# Nanobody replacements against YhcF

The target is the bacterial DNA-binding transcriptional regulator YhcF, of the GntR family.

Target sequence: MEFRDSQAIYLQIADLVCENILLGKWKANDKILSIRDLAVELEVNPNTVMRSYEHLQGKGIIFQKRGIGYFASEDSTEKIVAVRRDEFLANELPVLFRNLYLLKIDIPELAKRFEVFKQHNFEELTH

Starting nanobody, numbered sequentially along its chain: QVQLQESGGGLVQAGGSLRLSCAASGSGSRIIRGGWYRQAPGKQRELVAVIFGKLTSYADSVKGRFTISRDNAKNTVYLQMDSLRPEDTAVYYCNAQNEDDDDERYWGQGTQVTVSS

Modelled complex:
């Protein structure tokens, strides 16, 4: 997990919610933490969490059932992945490609390294 | 303006313990997000631990050995470092964000931790 140094607190809270959804802590249509409970957990003003939730709701990642709470949207994982994928491909991948070219790292080597990375970081629990 | 004062660094033998402190001062400053980073000679600065309210996160290399904590009354973040190894030798930097100051992050000047074998 990488923390962004210049990001506002309410955006960091939004990223935390998105990461919990991506990691499967909250699945499609799951109830997520209330504004009050998350504010207690993060020791922030409830208005800051509310700003975060309004941001996520505006992107369709969460939705509110009035009087009940907030929920992860049916397509929340797809929406989060789509946004983050587009940002990565547009902003990070060109820098990576430039370095691969300049450092003479070919694509087969990169692919091998990625498979090892996945096994060490994400598939370890299956064994 | 928020100012961070680090303390607790020093020389320790491998297997030993140190506790770093990062006290925030200045008007209107309460730490919301606190963190410790380190930079060894010839290496890039790396994140060691973060505390955000009650949530904590650690670099894999220090899990189980280091514990980040905070004392809200003293506006201070701590890093308890146990079972220290020579590879933990680095300058340790505290950083913090508060809720009120345009989401600026504040950095300490760094404290040296040296672990001898």

All structures and binding outcomes here come from computation rather than measurement.

## Step 1: Ile32→Val + Phe52→Met + Asp100→Ser

The binder's Ile32, in CDR1, rests against target Ile9 and Val44, and its Phe52, in CDR2, against target Ile9, Ile13 and Leu42. Asp100, in CDR3, has no stable partner.

The variant is predicted to bind better and becomes the running best. Val32 keeps target Ile9, Met52 meets target Leu42 and Val44, and Ser100 stays free. Flexible methionine may fit this hydrophobic patch more easily than a rigid ring, though the replacements share the credit.

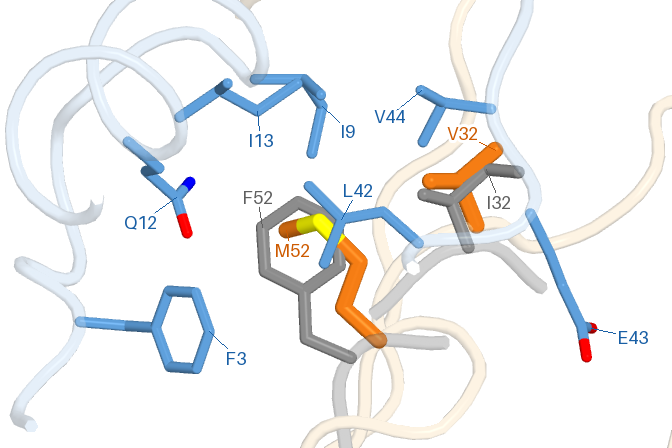
Phe52→Met and Ile32→Val near target Ile9, Ile13, Leu42 and Val44, with old side chains gray, new ones orange and target residues blue. Each close-up shows one of several predicted models, with close polar atoms joined by dashes; the text follows the consensus of the predictions, so the two can differ.

## Step 2: Arg33→Gly + Leu55→Phe + Asp102→Tyr

Arg33, in CDR1, forms a salt bridge with target Asp5 and hydrogen-bonds to target Gln12. Leu55, in CDR2, lies against target Leu16 and Leu42, while CDR3's Asp102 makes no lasting contact.

Predicted binding is far weaker, and the variant cannot be placed reliably. Glycine removes arginine's polar reach, and phenylalanine may crowd the target's leucines.

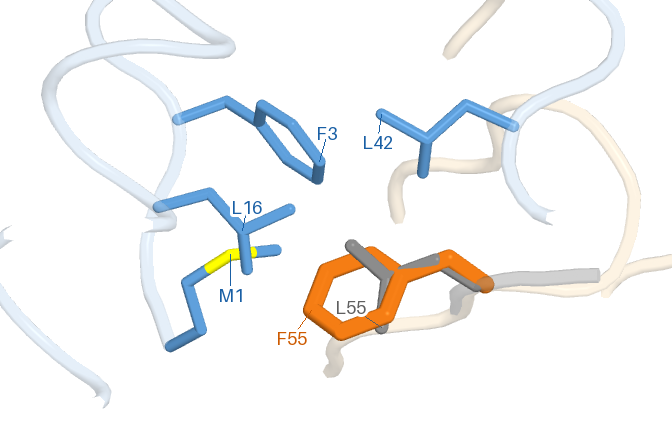
Leu55→Phe overlaid on the earlier pose, near target Phe3, Leu16 and Leu42.

## Step 3: Lys54→His + Glu99→Tyr + Asp103→Tyr

CDR2's Lys54 bonds backbone to backbone with target Glu41. In CDR3, Glu99 lies against target Val44 and Asn45, hydrogen-bonding to the Asn45 backbone and to Thr48, while Asp103 touches target Ala8.

This design scores far below the running best, with no dependable pose. Tyrosine probably cannot reproduce the bonds of Glu99's carboxylate.

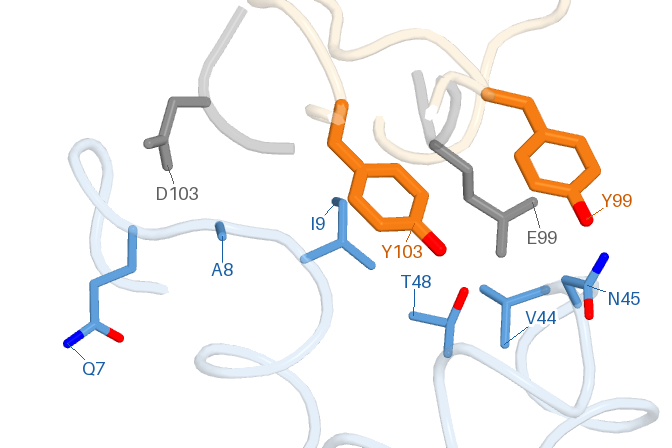
Glu99→Tyr and Asp103→Tyr overlaid on the earlier pose, near target Ala8, Asn45 and Thr48.

## Step 4: Arg33→Leu + Gly53→Tyr + Ser57→Trp

Binder Arg33 engages target Asp5 and Gln12. In CDR2, Gly53 shares a backbone hydrogen bond with target Leu42, and Ser57 touches target Phe3.

The variant is predicted to bind far worse, and its placement is uncertain. Leucine's side chain cannot hydrogen-bond, and tyrosine may not fit where the backbones meet.

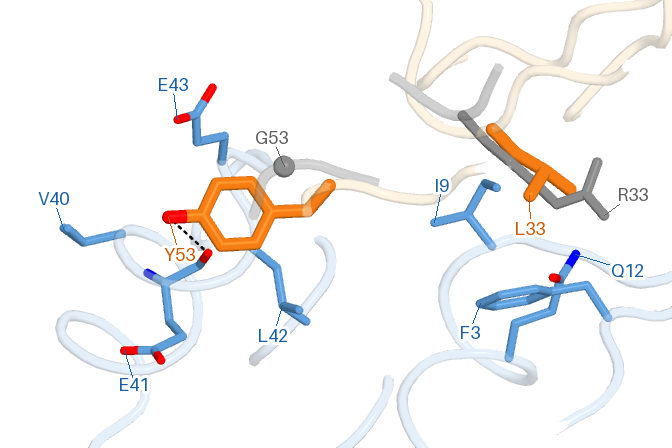
Gly53→Tyr and Arg33→Leu near target Gln12, Glu41 and Leu42.

## Step 5: Asp102→Ser + Asp103→Ala + Arg105→Gln

Within CDR3, Asp102 is unpartnered, Asp103 touches target Ala8, and Arg105 lies against target Asp5, bonding to its backbone.

Predicted binding is stronger, so these replacements carry forward. Ser102 grazes target Ala8, Ala103 settles against target Ser6 and Gln7, and Gln105 keeps the backbone bond. The binder's unchanged Asp101 gains a salt bridge to target Arg51. Smaller, neutral side chains may let the whole loop sit more comfortably.

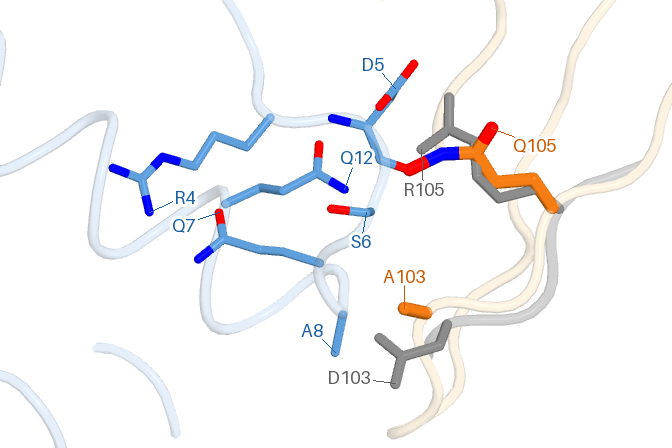
Asp103→Ala and Arg105→Gln near target Asp5, Ser6, Gln7 and Ala8.

## Step 6: Arg33→Pro + Val50→Trp + Met52→Phe

In the running best, Arg33 bonds to target Gln12, Met52 touches target Leu42, and CDR2's Val50 has no persistent contact.

The variant scores far lower and finds no convincing pose. Phenylalanine fits position 52 in the starting design, so suspicion falls more on proline, which cannot supply arginine's bond, or on bulky tryptophan.

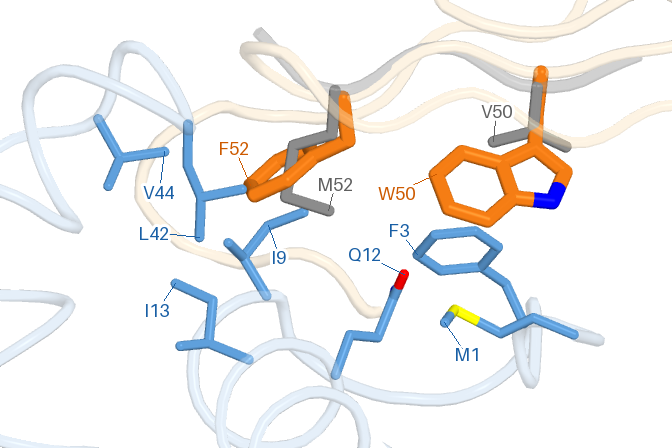
Met52→Phe and Val50→Trp overlaid on the earlier pose, near target Phe3, Ile9 and Leu42.

## Step 7: Val32→Asn + Glu99→Trp + Asp101→Glu

The binder's Val32 contacts target Ile9 and Val44, its Glu99 bonds to target Asn45 and Thr48, and its Asp101 pairs with target Arg51.

Predicted binding is much weaker, with no trustworthy placement. Position 101 keeps its charge, so likelier causes are polar asparagine on a hydrophobic patch and the loss of Glu99's carboxylate.

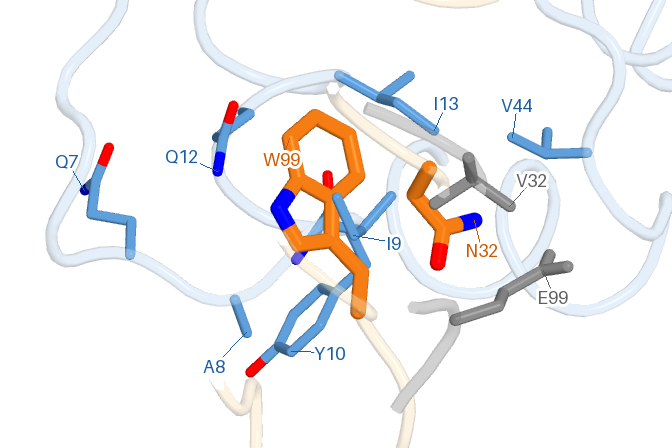
Glu99→Trp and Val32→Asn overlaid on the earlier pose, near target Ile9 and Val44.

## Step 8: Leu55→Val + Asp101→Leu + Glu104→Pro

Binder Leu55 touches target Leu16, Glu41 and Leu42. In CDR3, Asp101 pairs with target Arg51, and Glu104 is unengaged.

The variant scores about level with the running best and is not kept. Val55 loses target Leu16, Leu101 rests against target Tyr10 and Arg51, and binder Arg33 and Met52 gain packing. These gains may offset the lost salt bridge.

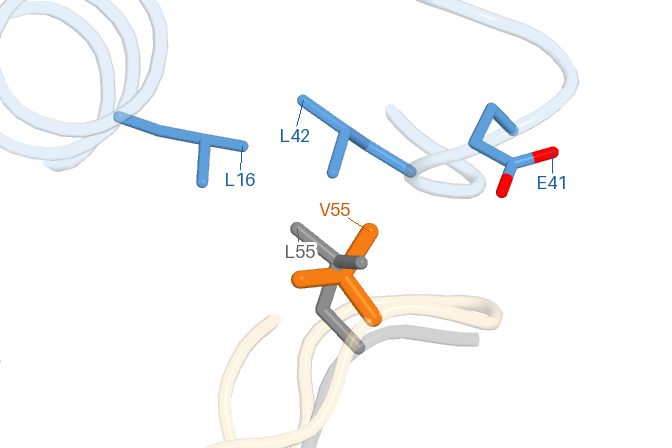
Leu55→Val near target Leu16, Glu41 and Leu42.

## Step 9: Gly53→Asn + Gln97→Tyr + Glu99→Gln

CDR3's Gln97 lies against target Ile9 and hydrogen-bonds to target Gln12 and the Gln7 backbone. Binder Gly53 bonds to target Leu42, and binder Glu99 to target Asn45 and Thr48.

This design is predicted to bind far worse, and no clear pose emerges. Each replacement alters a hydrogen-bonding residue, so any could be responsible.

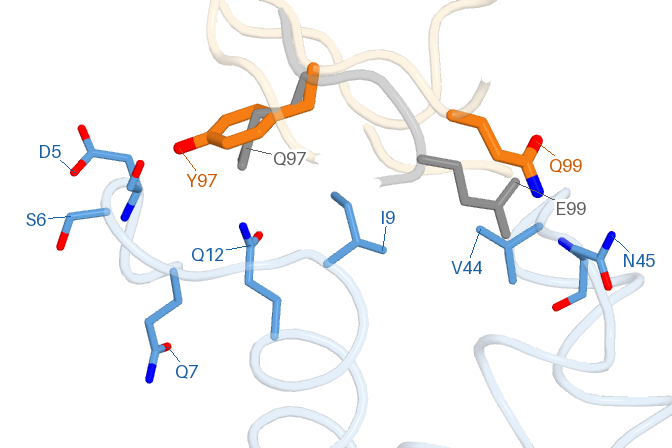
Gln97→Tyr and Glu99→Gln overlaid on the earlier pose, near target Gln7, Gln12 and Asn45.

## Step 10: Gly28→Ile + Met52→Leu + Leu55→Val

CDR1's Gly28 has no regular partner. Binder Met52 touches target Leu42, and binder Leu55 touches target Leu16, Glu41 and Leu42.

Predicted binding is essentially unchanged, and the running best stands. Ile28 stays free, Leu52 only brushes the hydrophobic patch, and Val55 retains the target's leucines. This surface seems to tolerate modest hydrophobic exchanges.

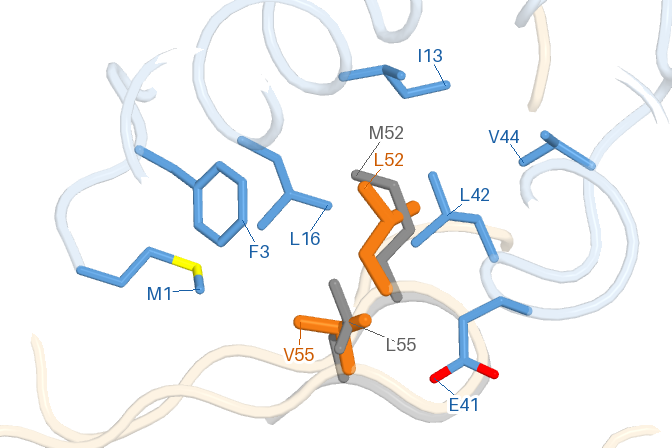
Leu55→Val and Met52→Leu near target Ile13, Leu16 and Leu42.

## Step 11: Ser29→Phe + Leu55→Val + Asn98→Glu

CDR1's Ser29 lacks a stable contact, and CDR3's Asn98 grazes target Ile9. Binder Leu55 still meets target Leu16, Glu41 and Leu42.

The variant scores above the running best and replaces it. Each new residue keeps its predecessor's contact pattern, while binder Met52 gains target Ile9 and Ile13, and binder Val32 loses target Val44. That repacking may help, but the contacts do not reveal which replacement matters. Val55 also appears in steps 8 and 10 without a gain.

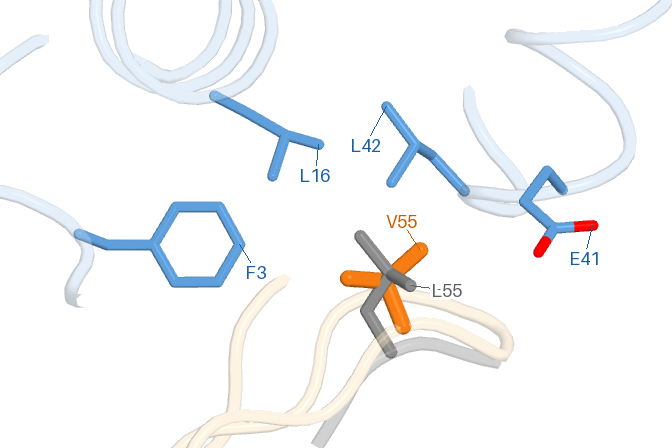
Leu55→Val near target Phe3, Leu16, Glu41 and Leu42.

## Step 12: Gly53→Glu + Lys54→Tyr + Asp101→Ala

Binder Gly53 and Lys54 pair with the backbone of target Leu42 and Glu41, and binder Asp101 bridges to target Arg51.

Predicted binding is far weaker, leaving the pose unresolved. Glu53 may obstruct the backbone pairing and repel target Glu41 and Glu43, while alanine gives up the salt bridge.

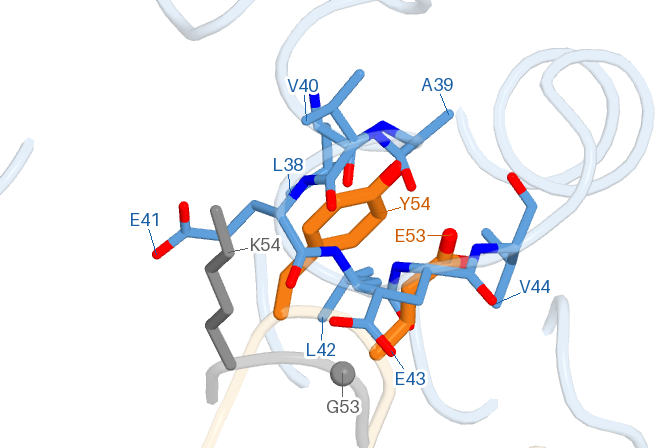
Lys54→Tyr and Gly53→Glu overlaid on the earlier pose, near target Glu41, Leu42 and Glu43.

## Step 13: Lys54→Arg + Ser57→Phe + Asp101→Glu

The binder's Lys54 bonds to the backbone of target Glu41, its Ser57 now lacks a lasting contact, and its Asp101 pairs with target Arg51.

The design scores about the same and is set aside. Arg54 keeps the backbone bond and leans on target Glu41, Phe57 reaches target Met1 and Glu2, and Glu101 preserves the salt bridge. Binder Met52 and Val55 lose some packing, perhaps cancelling the gains.

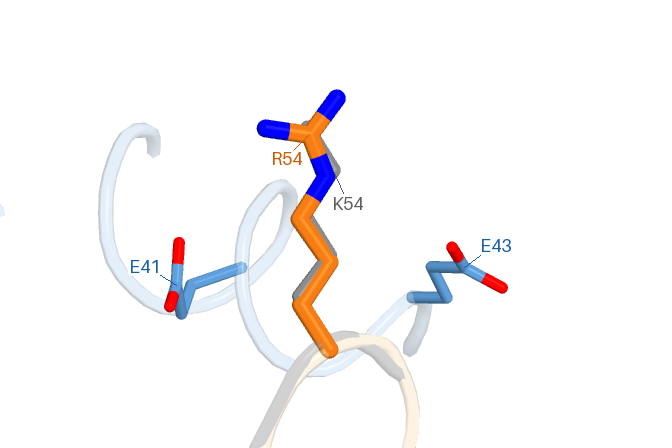
Lys54→Arg near target Glu41 and Glu43.

## Step 14: Glu99→Asp + Ser100→Asp + Ala103→Asp

In CDR3, Glu99 engages target Val44, Asn45 and Thr48, Ser100 brushes target Ala8 and Ile9, and Ala103 rests against target Ser6 and Gln7.

The variant is predicted to bind worse. Shorter Asp99 keeps the hydrogen bonds but loses the packing, Asp100 grazes target Ile9, and Asp103 retains only target Gln7. Binder Val32 and Met52 also lose packing. Reduced reach and clustered negative charge may unsettle the loop.

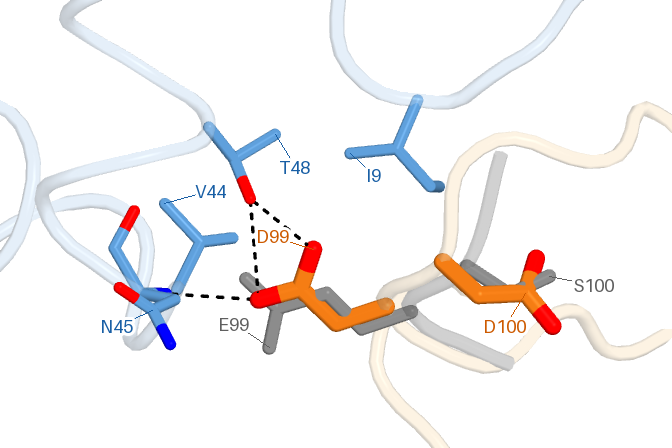
Glu99→Asp and Ser100→Asp near target Ile9, Val44, Asn45 and Thr48.

## Step 15: Met52→Ile + Gly53→Ser + Ser100→Thr

The binder's Met52 covers target Ile9, Ile13 and Leu42, its Gly53 bonds to that leucine's backbone, and its Ser100 skims target Ala8 and Ile9.

This design scores far below the running best. Thr100 behaves like serine, but Ile52 shifts to target Phe3. Ser53 forms new hydrogen bonds to target Glu41 and Glu43, yet the backbone pairing at binder positions 53 and 54 disappears and Val55 loses packing. The new bonds apparently cannot repay the disruption of CDR2.

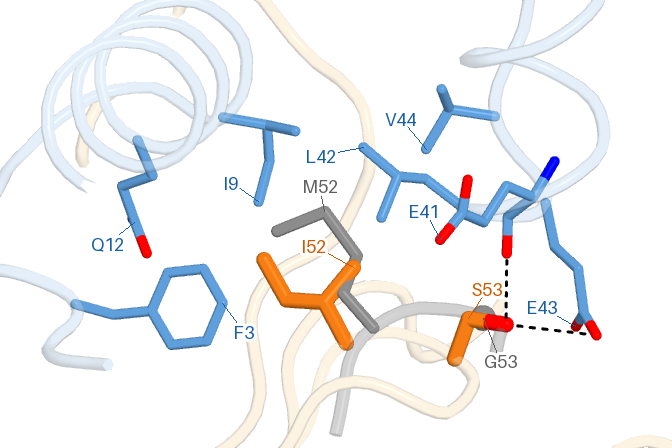
Met52→Ile and Gly53→Ser near target Phe3, Glu41, Leu42 and Glu43.

## Step 16: Glu98→Trp + Glu99→Ile + Gln105→Thr

In CDR3, Glu98 grazes target Ile9, Glu99 bonds to target Asn45 and Thr48, and Gln105 now only brushes target Ser6 and Gln12.

Predicted binding is far weaker. The new residues make only glancing contact, although binder Ser100 gains backbone bonds to target Ile9 and Tyr10. Losing Glu99's bonds and packing plausibly outweighs that gain.

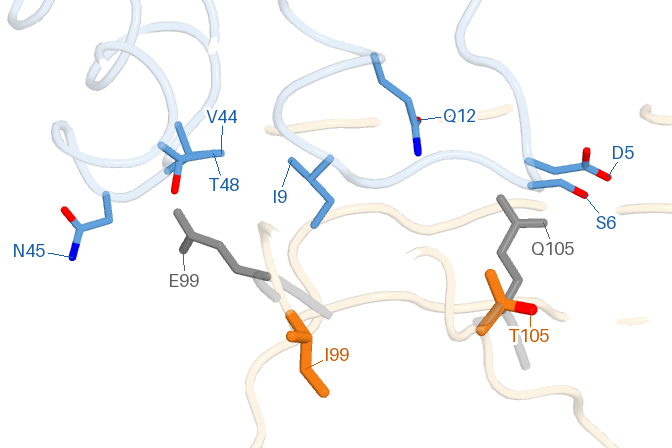
Glu99→Ile and Gln105→Thr near target Asp5, Ile9, Asn45 and Thr48.

## Step 17: Lys54→Arg + Ser57→Asp + Asp101→Glu

On the binder, Lys54 bonds to the backbone of target Glu41, Ser57 is unengaged, and Asp101 pairs with target Arg51.

The variant is predicted to bind about equally well and is not adopted. Arg54 and Glu101 keep those interactions and add packing, while Asp57 stays free. Together with step 13, this suggests that position 57 accepts very different side chains.

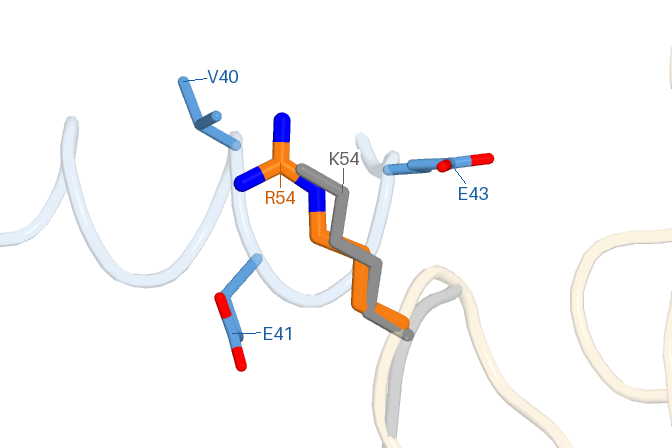
Lys54→Arg near target Val40, Glu41 and Glu43.

## The final design

The overall best comes from step 11 and carries Ser29→Phe + Ile32→Val + Phe52→Met + Leu55→Val + Asn98→Glu + Asp100→Ser + Asp102→Ser + Asp103→Ala + Arg105→Gln. It is predicted to bind far better than the start, with moderate confidence in its modelled interface.

Final sequence: QVQLQESGGGLVQAGGSLRLSCAASGSGFRIVRGGWYRQAPGKQRELVAVIMGKVTSYADSVKGRFTISRDNAKNTVYLQMDSLRPEDTAVYYCNAQEESDSAEQYWGQGTQVTVSS

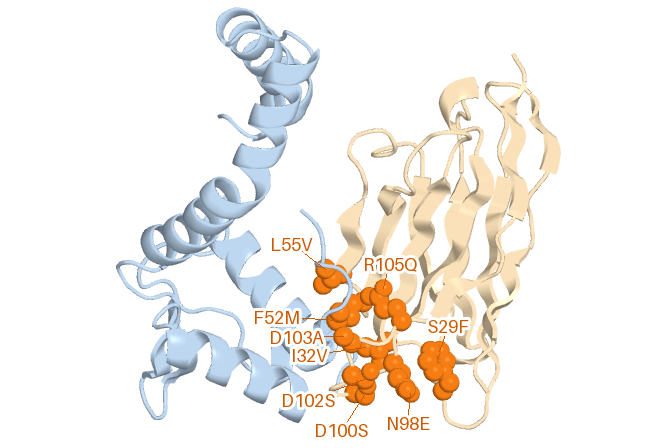
The final complex, with the target pale blue, the binder pale orange and side chains that differ from the start as orange spheres.

## What this target wants from a binder

The predictions favor moderately sized hydrophobic side chains, here Val32, Met52 and Val55, over target Ile9, Ile13, Leu16 and Leu42. Beside them, binder Gly53 and a lysine or arginine at 54 pair with the target's backbone.

They also favor keeping the binder's polar anchors: Arg33 and Gln97 at target Gln12, and Glu99, long enough to pack as well as bond, at target Val44, Asn45 and Thr48. Either acidic residue at binder position 101 suits target Arg51, and small, neutral residues are favored at binder positions 100, 102 and 103.

Because replacements come in groups, individual effects remain inferences. Still, the predictions argue against crowding more aspartates into CDR3, and every variant that replaces binder Arg33, Gly53 or Glu99 is predicted to bind worse.